Side-chain swaps in a minibinder against a CheW-like domain-containing protein

A phenylalanine set in a proline-flanked loop marks the binding site on the target, a CheW-like domain-containing protein. Nearby strands and a helix add a mostly nonpolar surface that also carries a glutamate. The binder is a 67-residue miniprotein with three helices. All structures and outcomes described here are predictions from models, and none has been checked by experiment.

Target sequence: MDKDVMQKKDFVELLGFRLGGQDYAIRIESVREVADLMERTRVPFSPHGFLGVMSLKGEVIPLIDLRSLFGFPDEINGTERVIVVKTDGEAVGFLVDNVTGIYPVSEDSINPLKGTKYVNGELKFDGSIVRLLDHNAVLENFFKSTREISRK

Starting binder sequence: QRRRRRLSRILLRLIEEAFDQFIEEQGDRPDDEDFIDDFLDFLAENMPLFGDPEFLEEIREFLEEFQ

Predicted starting complex, target first:
Amino acid sequence: MDKDVMQKKDFVELLGFRLGGQDYAIRIESVREVADLMERTRVPFSPHGFLGVMSLKGEVIPLIDLRSLFGFPDEINGTERVIVVKTDGEAVGFLVDNVTGIYPVSEDSINPLKGTKYVNGELKFDGSIVRLLDHNAVLENFFKSTREISRK
Amino acid sequence: QRRRRRLSRILLRLIEEAFDQFIEEQGDRPDDEDFIDDFLDFLAENMPLFGDPEFLEEIREFLEEFQ
């Protein structure tokens, strides 16, 4: 009898998206849903990257514009998508240029990145370099940059 | 007193950052207590989504507790 061929690779599913003509992805287990940017309310005096809030199914979702945070053009033209991410049981919407799909990858194909802002990995998929978003780093850096306690 | 389940903690922290920016744009003023009332009035006037008094009260409680 052949030896037990255990699945040697752990597969993860990624949700692909684009910012400024470049390919990114996020692990699907962090994604609650994908929505259109329909109606939003700007919060006055918002820090950079905080676009405002959106009502989604009776829930008020904060919107963070990833294009702004990554330094890409961030004009709103009506074709954008919102990736609703859950973290610690709470929801936040990430505004992106477009969603490219969901695809499985081997965990081994993800090369770790260190010292790169908001990104903690990259992989080659279908001939393109895809950068893996660290959504927790987005949130931590966003709050850390405006924390009064850390400034004092 | 109720828990802050109407507005997420992430949203409340983002609103606090906006409040800090609001204060910085007001310059030096002798009465810090007016800043929260002024900010909440500004939100209510400019954000129909926060016209619901329960949302404004959650924001007030958050800002007063961690001021």
């Amino acid at each position: 009898m052949d030896k037990d061929v255990m699945q040697k690779k752990d597969f993860v599913e990624l949700l692909g998206f684009r910012l400024g003509g470049q390919d990114y992805a996020i692990r699907i287990e962090s994604v609650r849903e994908v929505a259109d940017l329909m109606e939003r309310t700007r919060v006055p005096f918002s820090p950079h990257g905080f676009l405002g809030v959106m009502s989604l199914k009776g829930e008020v979702i904060p919107l963070i514009d990833l294009r702004s945070l990554f330094g890409f053009p961030d004009e709103i033209n009506g074709t954008e998508r919102v990736i609703v991410v859950k973290t610690d049981g709470e929801a936040v919407g990430f505004l992106v240029d477009n969603v490219t799909g969901i695809y499985p990858v081997s965990e081994d194909s993800i090369n770790p990145l260190k010292g790169t802002k908001y990104v903690n990995g990259e992989l080659k998929f279908d001939g393109s370099i895809v950068r893996l978003l660290d959504h927790n780093a987005v949130l931590e850096n966003f709050f850390k940059s405006t924390r009064e306690i850390s400034r004092k | 007193q109720r828990r802050r389940r109407r507005l997420s903690r992430i949203l409340l922290r983002l609103i606090e950052e906006a409040f800090d920016q609001f204060i910085e744009e007001q310059g030096d003023r002798p009465d810090d207590e007016d800043f929260i009332d002024d900010f909440l009035d500004f939100l209510a006037e400019n954000m129909p989504l926060f016209g619901d008094p329960e949302f404004l009260e959650e924001i007030r409680e958050f800002l007063e507790e961690f001021q």

At the start, the binder's first helix runs across the site. Its Arg9 and Ile10 make backbone hydrogen bonds to target Glu90, its Leu11 and Leu14 lie on nonpolar residues around target Pro62, and its Ala18, Gln21, Phe22 and Glu25 gather around the loop phenylalanine, target Phe45. Each step applies one or more swaps to the template, meaning the best binder so far.

Step 1 changes leucine 14 to isoleucine in the first helix, and the design ranks about level with the template. Leucine touches target Phe50, Pro62, Phe142 and Phe143, of which isoleucine keeps Phe50 and Phe142. Some neighboring contacts also lapse, while binder Arg9 gains a salt bridge to target Glu90 and binder Phe66 meets target Ile149. Gains may offset losses, and the swap is not kept.

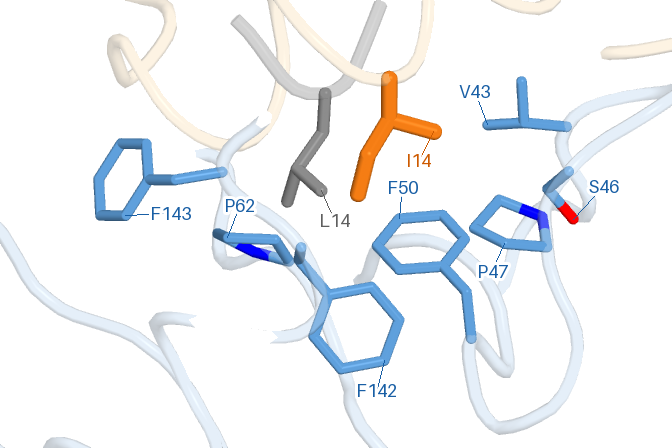
Leucine 14 (old side chain, gray) to isoleucine (new, orange), with target residues in blue, including Phe50, Pro62, Phe142 and Phe143. Here and below, any dashes link polar atoms that lie close in one sampled model; the text follows the consensus of the predictions, so the two can differ.

Step 2 swaps leucine 14 to threonine, which is predicted to bind worse. The binder can no longer be placed reliably on the target, so leucine stays. Threonine branches like isoleucine but is smaller and carries a hydroxyl, which suggests that this aromatic patch needs nonpolar bulk more than one exact shape.

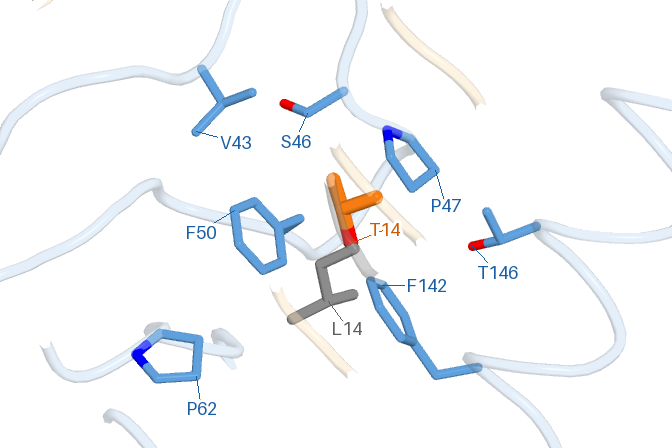
Leucine 14 to threonine, with target Phe50, Pro62 and Phe142.

Step 3 combines leucine 11 to aspartate, leucine 14 to methionine, glutamate 17 to leucine and glutamate 25 to threonine, all in the first helix. The design ranks lower and is dropped, with no dependable bound arrangement to inspect. A charge where leucine met target Val53, Val60 and Pro62 is a plausible cause, but the swaps cannot be separated.

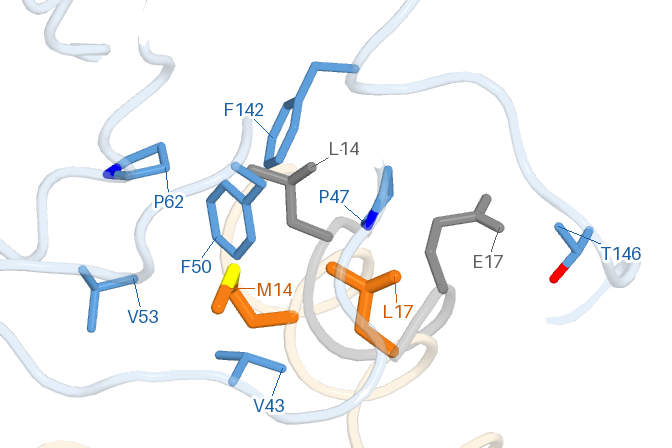
Leucine 14 to methionine and glutamate 17 to leucine, near target Pro47, Phe50 and Phe142.

Step 4 changes phenylalanine 42 to valine in the second helix. This design is predicted to bind far better and becomes the template. The phenylalanine lay against target Pro44 and Phe45, whereas valine touches only Pro44. Losing a contact does not itself explain so large a gain. Possibly the ring crowds the target loop, and a compact nonpolar group lets the binder settle more comfortably.

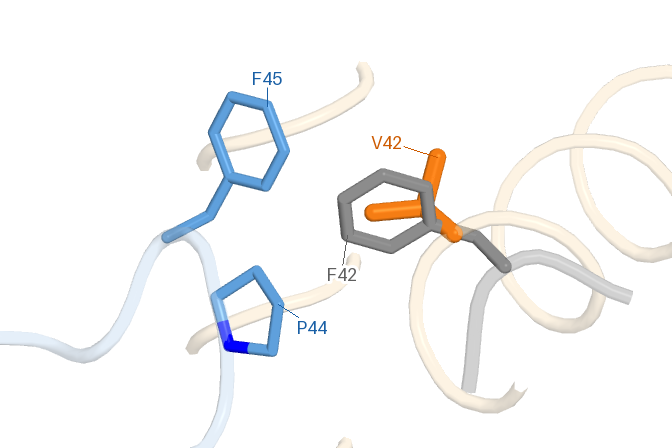
Phenylalanine 42 to valine, beside target Pro44 and Phe45.

Step 5, methionine 47 to valine in the loop after the second helix, leaves the ranking essentially unchanged. Valine retains target Thr41 and Val43 but gives up Pro44, and binder Pro48 picks up target Thr41. A shorter nonpolar side chain seems sufficient here, though the template keeps methionine.

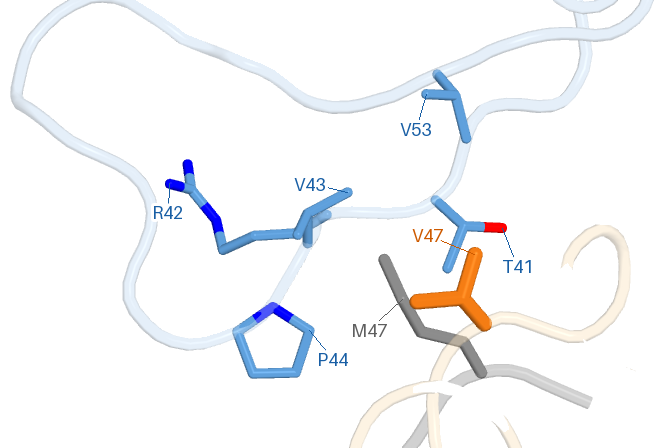
Methionine 47 to valine, with target Thr41, Val43 and Pro44.

In step 6, leucine 11 to glutamate ranks far lower and is discarded. The template's leucine rests on target Val53 and Pro62, while the variant has no trustworthy placement. Burying a carboxylate there would strip away its water without supplying an opposite charge, which probably accounts for the loss. This single swap also supports the suspicion about aspartate in step 3.

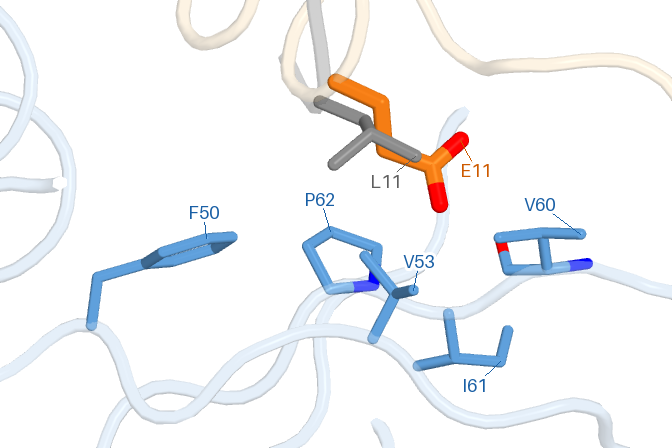
Leucine 11 to glutamate, with target Phe50, Val53, Val60 and Pro62.

Step 7 swaps phenylalanine 35 to lysine in the second helix, with no appreciable change in predicted binding. Neither side chain makes lasting contact with the target, which may be why such different chemistry passes unnoticed. The template is unaltered.

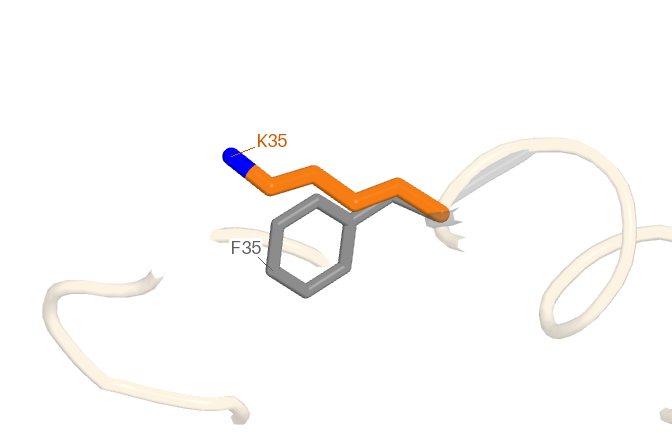
Phenylalanine 35 to lysine, with no target residue near enough to draw.

Step 8 brings together serine 8 to threonine, isoleucine 10 to methionine, leucine 11 to lysine and glutamate 16 to aspartate. The design is predicted to bind far worse and is set aside. In the template, Ser8 touches target Glu90, Ile10 touches target Glu90, Val92 and Leu139, and Glu16 reaches target Arg147. The variant's position is too uncertain to assign contacts. A charge at binder position 11 is again suspect, this time a positive one, although the other swaps may contribute.

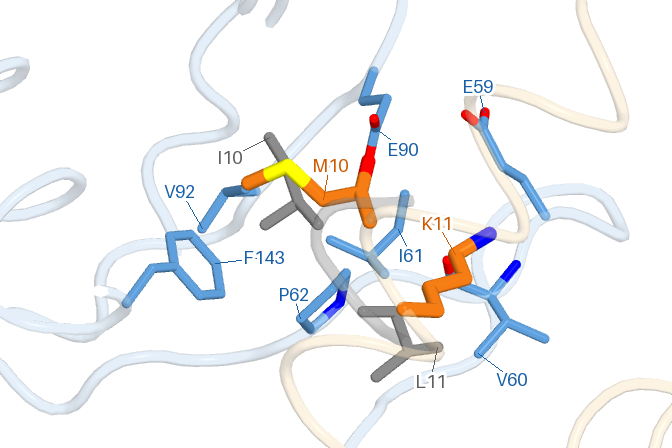
Isoleucine 10 to methionine and leucine 11 to lysine, near target Val60, Pro62, Glu90 and Val92.

Step 9 changes arginine 9 to lysine, glutamine 21 to aspartate, phenylalanine 55 to serine and phenylalanine 66 to leucine. It ranks far lower, and the template stands. Lysine preserves the backbone hydrogen bond to target Glu90, and binder position 66 stays off the interface. Aspartate, however, only grazes target Phe45, and serine in the third helix loses the ring's contact with target Val60. Either loss of packing could underlie the drop.

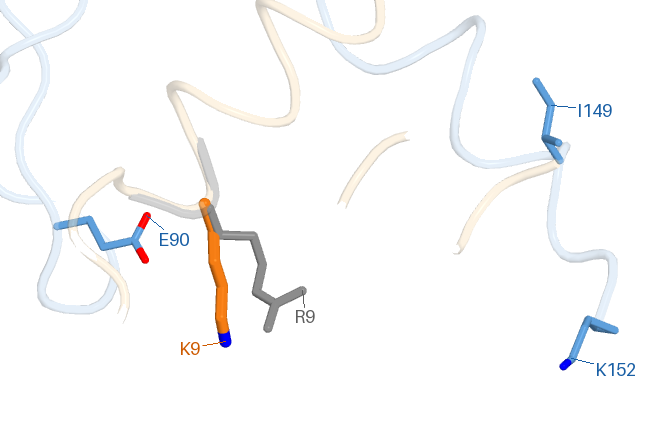
Arginine 9 to lysine, with target Glu90, Ile149 and Lys152.

Step 10 combines arginine 2 to proline, glutamine 21 to asparagine, methionine 47 to valine and phenylalanine 50 to leucine. The result is predicted to bind better, and all four swaps enter the template. Asparagine stays against target Phe45 and adds a hydrogen bond to its backbone, for which the shorter amide may be well placed. Binder Pro2 makes no persistent contact, and Val47 behaves as in step 5.

In the binder's loop, Leu50 gives up the ring's contacts with target Thr41 and Val53 and only brushes target Val60, while its neighbor Leu49 gains target Met54 and Ser55. The new hydrogen bond and the rearranged loop contacts are both candidate explanations, but neither is isolated.

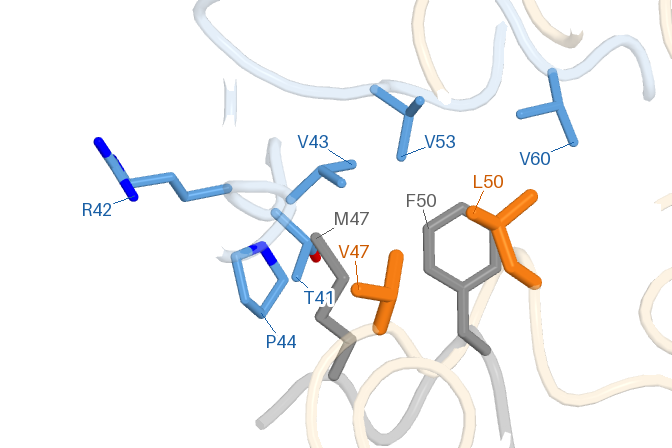
Methionine 47 to valine and phenylalanine 50 to leucine, with target Thr41, Val43, Val53 and Val60.

Step 11, arginine 4 to glycine near the binder's amino terminus, ranks much the same and is not adopted. Neither residue holds a contact with the target, so this positive charge appears dispensable.

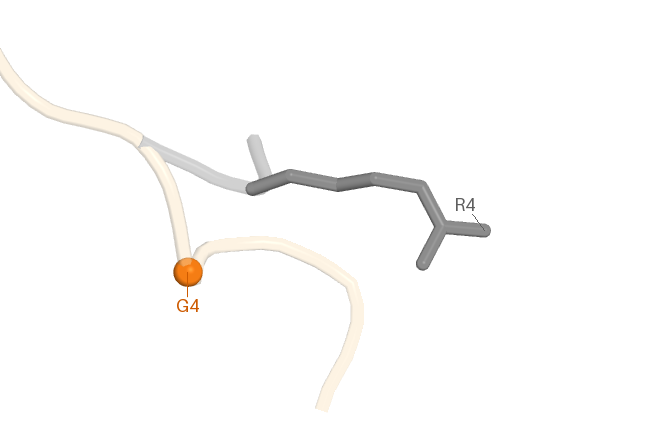
Arginine 4 to glycine, with no target residue within drawing range.

Step 12 swaps leucine 14 to aspartate, which is predicted to bind far worse. Of target Phe50, Pro62, Phe142 and Phe143, only Phe50 remains in contact. Binder Leu11 also loses target Val60, and binder Val47 loses target Val43. As with threonine, a small polar group seems unable to fill the patch, and the disturbance extends beyond it. Leucine is retained.

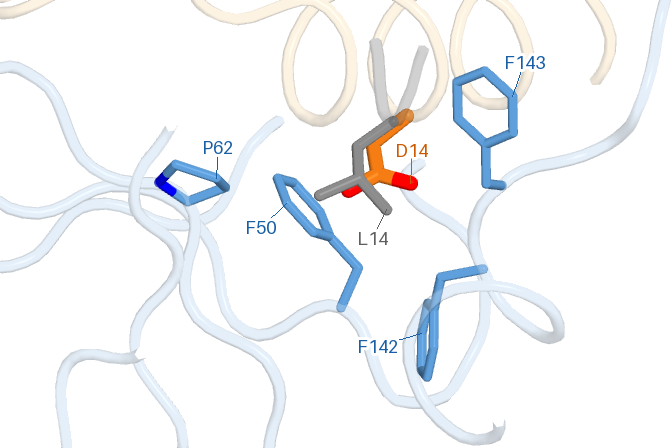
Leucine 14 to aspartate, with target Phe50, Pro62, Phe142 and Phe143.

Step 13 changes arginine 13 to lysine, glutamate 16 to leucine, leucine 49 to valine and phenylalanine 55 to tyrosine. The ranking hardly moves, and none is carried forward. Lysine still meets target Phe143, tyrosine still meets target Val60, and binder position 16 has no steady partner. Valine trades target Val53, Met54 and Ser55 for Val60. Binder Leu7 also gains target Val60, while binder Ile10 loses its backbone bond to target Glu90. The interface swaps largely conserve chemistry, which may explain the tolerance.

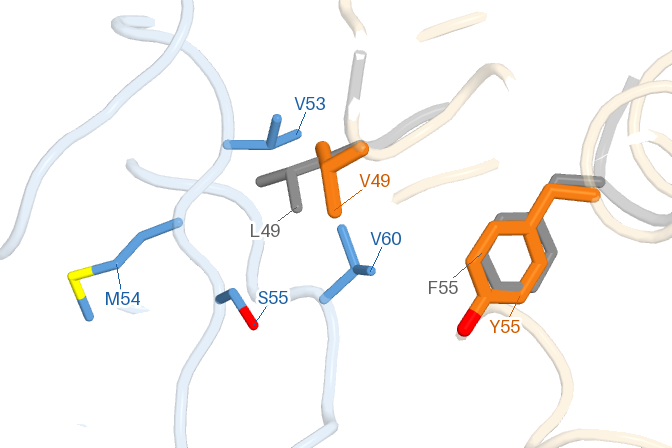
Leucine 49 to valine and phenylalanine 55 to tyrosine, with target Val53, Met54, Ser55 and Val60.

Step 14 joins arginine 5 to lysine, arginine 13 to phenylalanine, aspartate 20 to proline and leucine 50 to methionine in one design. It ranks far lower and is rejected. Lysine loses arginine's hydrogen bond to the backbone of target Gly58, phenylalanine keeps target Phe143, and methionine skims target Val43 and Val53. Proline has no stable target contact, but it lacks the backbone hydrogen that a helix relies on and may distort the first helix. The cause remains unresolved.

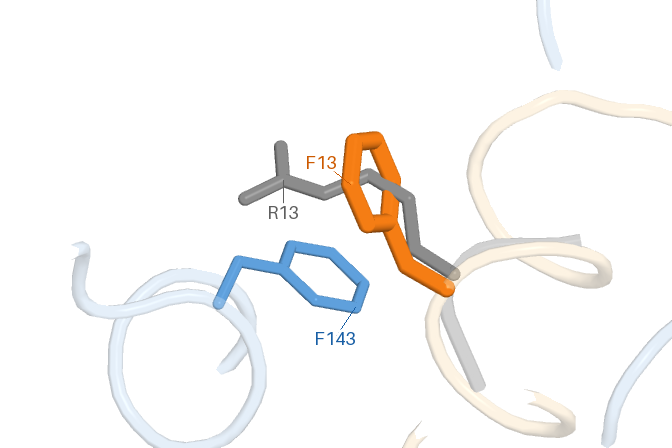
Arginine 13 to phenylalanine, beside target Phe143.

Step 15 changes leucine 11 to proline, asparagine 21 to leucine, phenylalanine 39 to tryptophan and phenylalanine 55 to methionine. Predicted binding is far worse, so the template holds. Proline keeps target Pro62 but loses Phe50, Val53 and Val60. Leucine cannot form asparagine's hydrogen bond, methionine scarcely reaches target Val60, and binder Ala18 leaves target Phe45. New contacts, including those of tryptophan with target Val43 and Pro44, evidently do not compensate, though no single swap can be blamed.

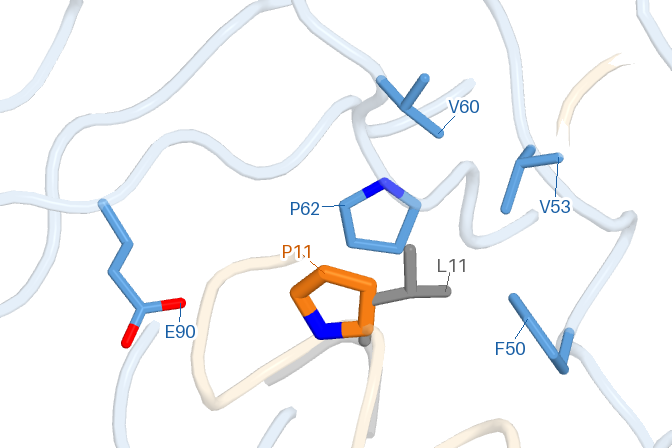
Leucine 11 to proline, with target Phe50, Val53, Val60 and Pro62.

In step 16, glutamine 26 to valine ranks on a par with the template and is not kept. This position lies late in the first helix, and neither side chain engages the target, consistent with the neutral result.

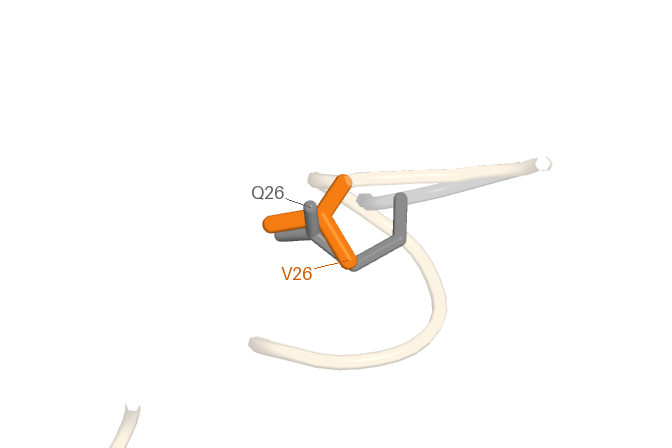
Glutamine 26 to valine, with no target residue close enough to show.

Step 17 swaps glutamate 17 to leucine in the first helix, and the design is predicted to bind about equally well. Leucine keeps target Pro47 and also reaches target Phe142 and Phe143. The added nonpolar contact brings no evident benefit, for reasons the contacts do not reveal. Glutamate stays.

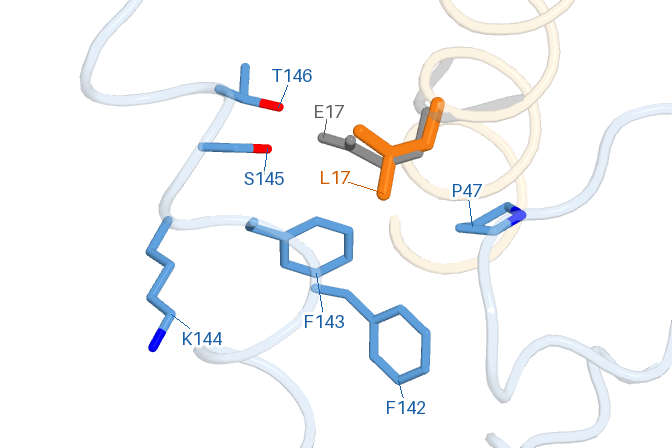
Glutamate 17 to leucine, with target Pro47, Phe142 and Phe143.

Step 18 combines arginine 13 to valine, asparagine 21 to valine, phenylalanine 22 to methionine and valine 47 to lysine. It ranks far lower and is not adopted. Binder Val13 still touches target Phe143, and binder Val21 and Met22 still touch target Phe45, but the hydrogen bond to that residue is gone. Lysine loses target Val43 and barely reaches Thr41. The missing bond or the charge at a formerly nonpolar contact could be responsible, despite small gains by binder Leu49 and Leu50.

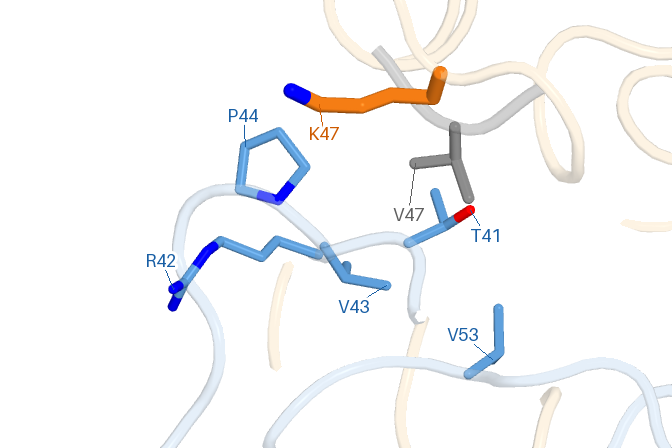
Valine 47 to lysine, with target Thr41, Arg42, Val43 and Pro44.

The best design overall is the template from step 10, which is predicted to bind far better than the start and has a confidently modelled interface. It carries arginine 2 to proline, glutamine 21 to asparagine, phenylalanine 42 to valine, methionine 47 to valine and phenylalanine 50 to leucine.

Final binder sequence: QPRRRRLSRILLRLIEEAFDNFIEEQGDRPDDEDFIDDFLDVLAENVPLLGDPEFLEEIREFLEEFQ

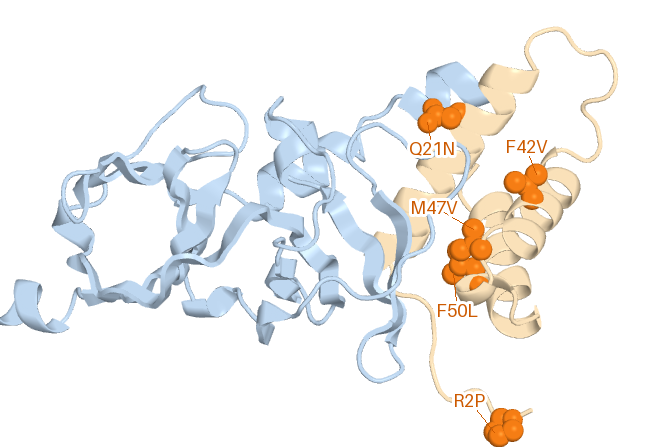
The final complex, with the target pale blue, the binder pale orange and side chains that differ from the start as orange spheres.

The predictions favor a binder helix with sizeable aliphatic side chains at positions 11 and 14, covering target Phe50, Val53, Val60, Pro62, Phe142 and Phe143. Leucine suits both, and isoleucine is tolerated at 14. At one end of this helix, binder positions 9 and 10 offer backbone hydrogen bonds to target Glu90. Toward the other, binder Ala18, Asn21, Phe22 and Glu25 surround target Phe45. An amide able to bond to the target backbone appears useful at 21, although that evidence comes only from combined swaps.

Beside target Pro44, the predictions prefer valine to phenylalanine at binder position 42, the only gain traced to a single swap. More tentatively, they favor nonpolar residues at binder positions 47 and 49, and an aromatic ring at 55 against target Val60. They disfavor a charge at 11, small polar residues at 14 and probably proline within the first helix. Extra nonpolar contact at 17 and single swaps away from the interface bring no predicted advantage.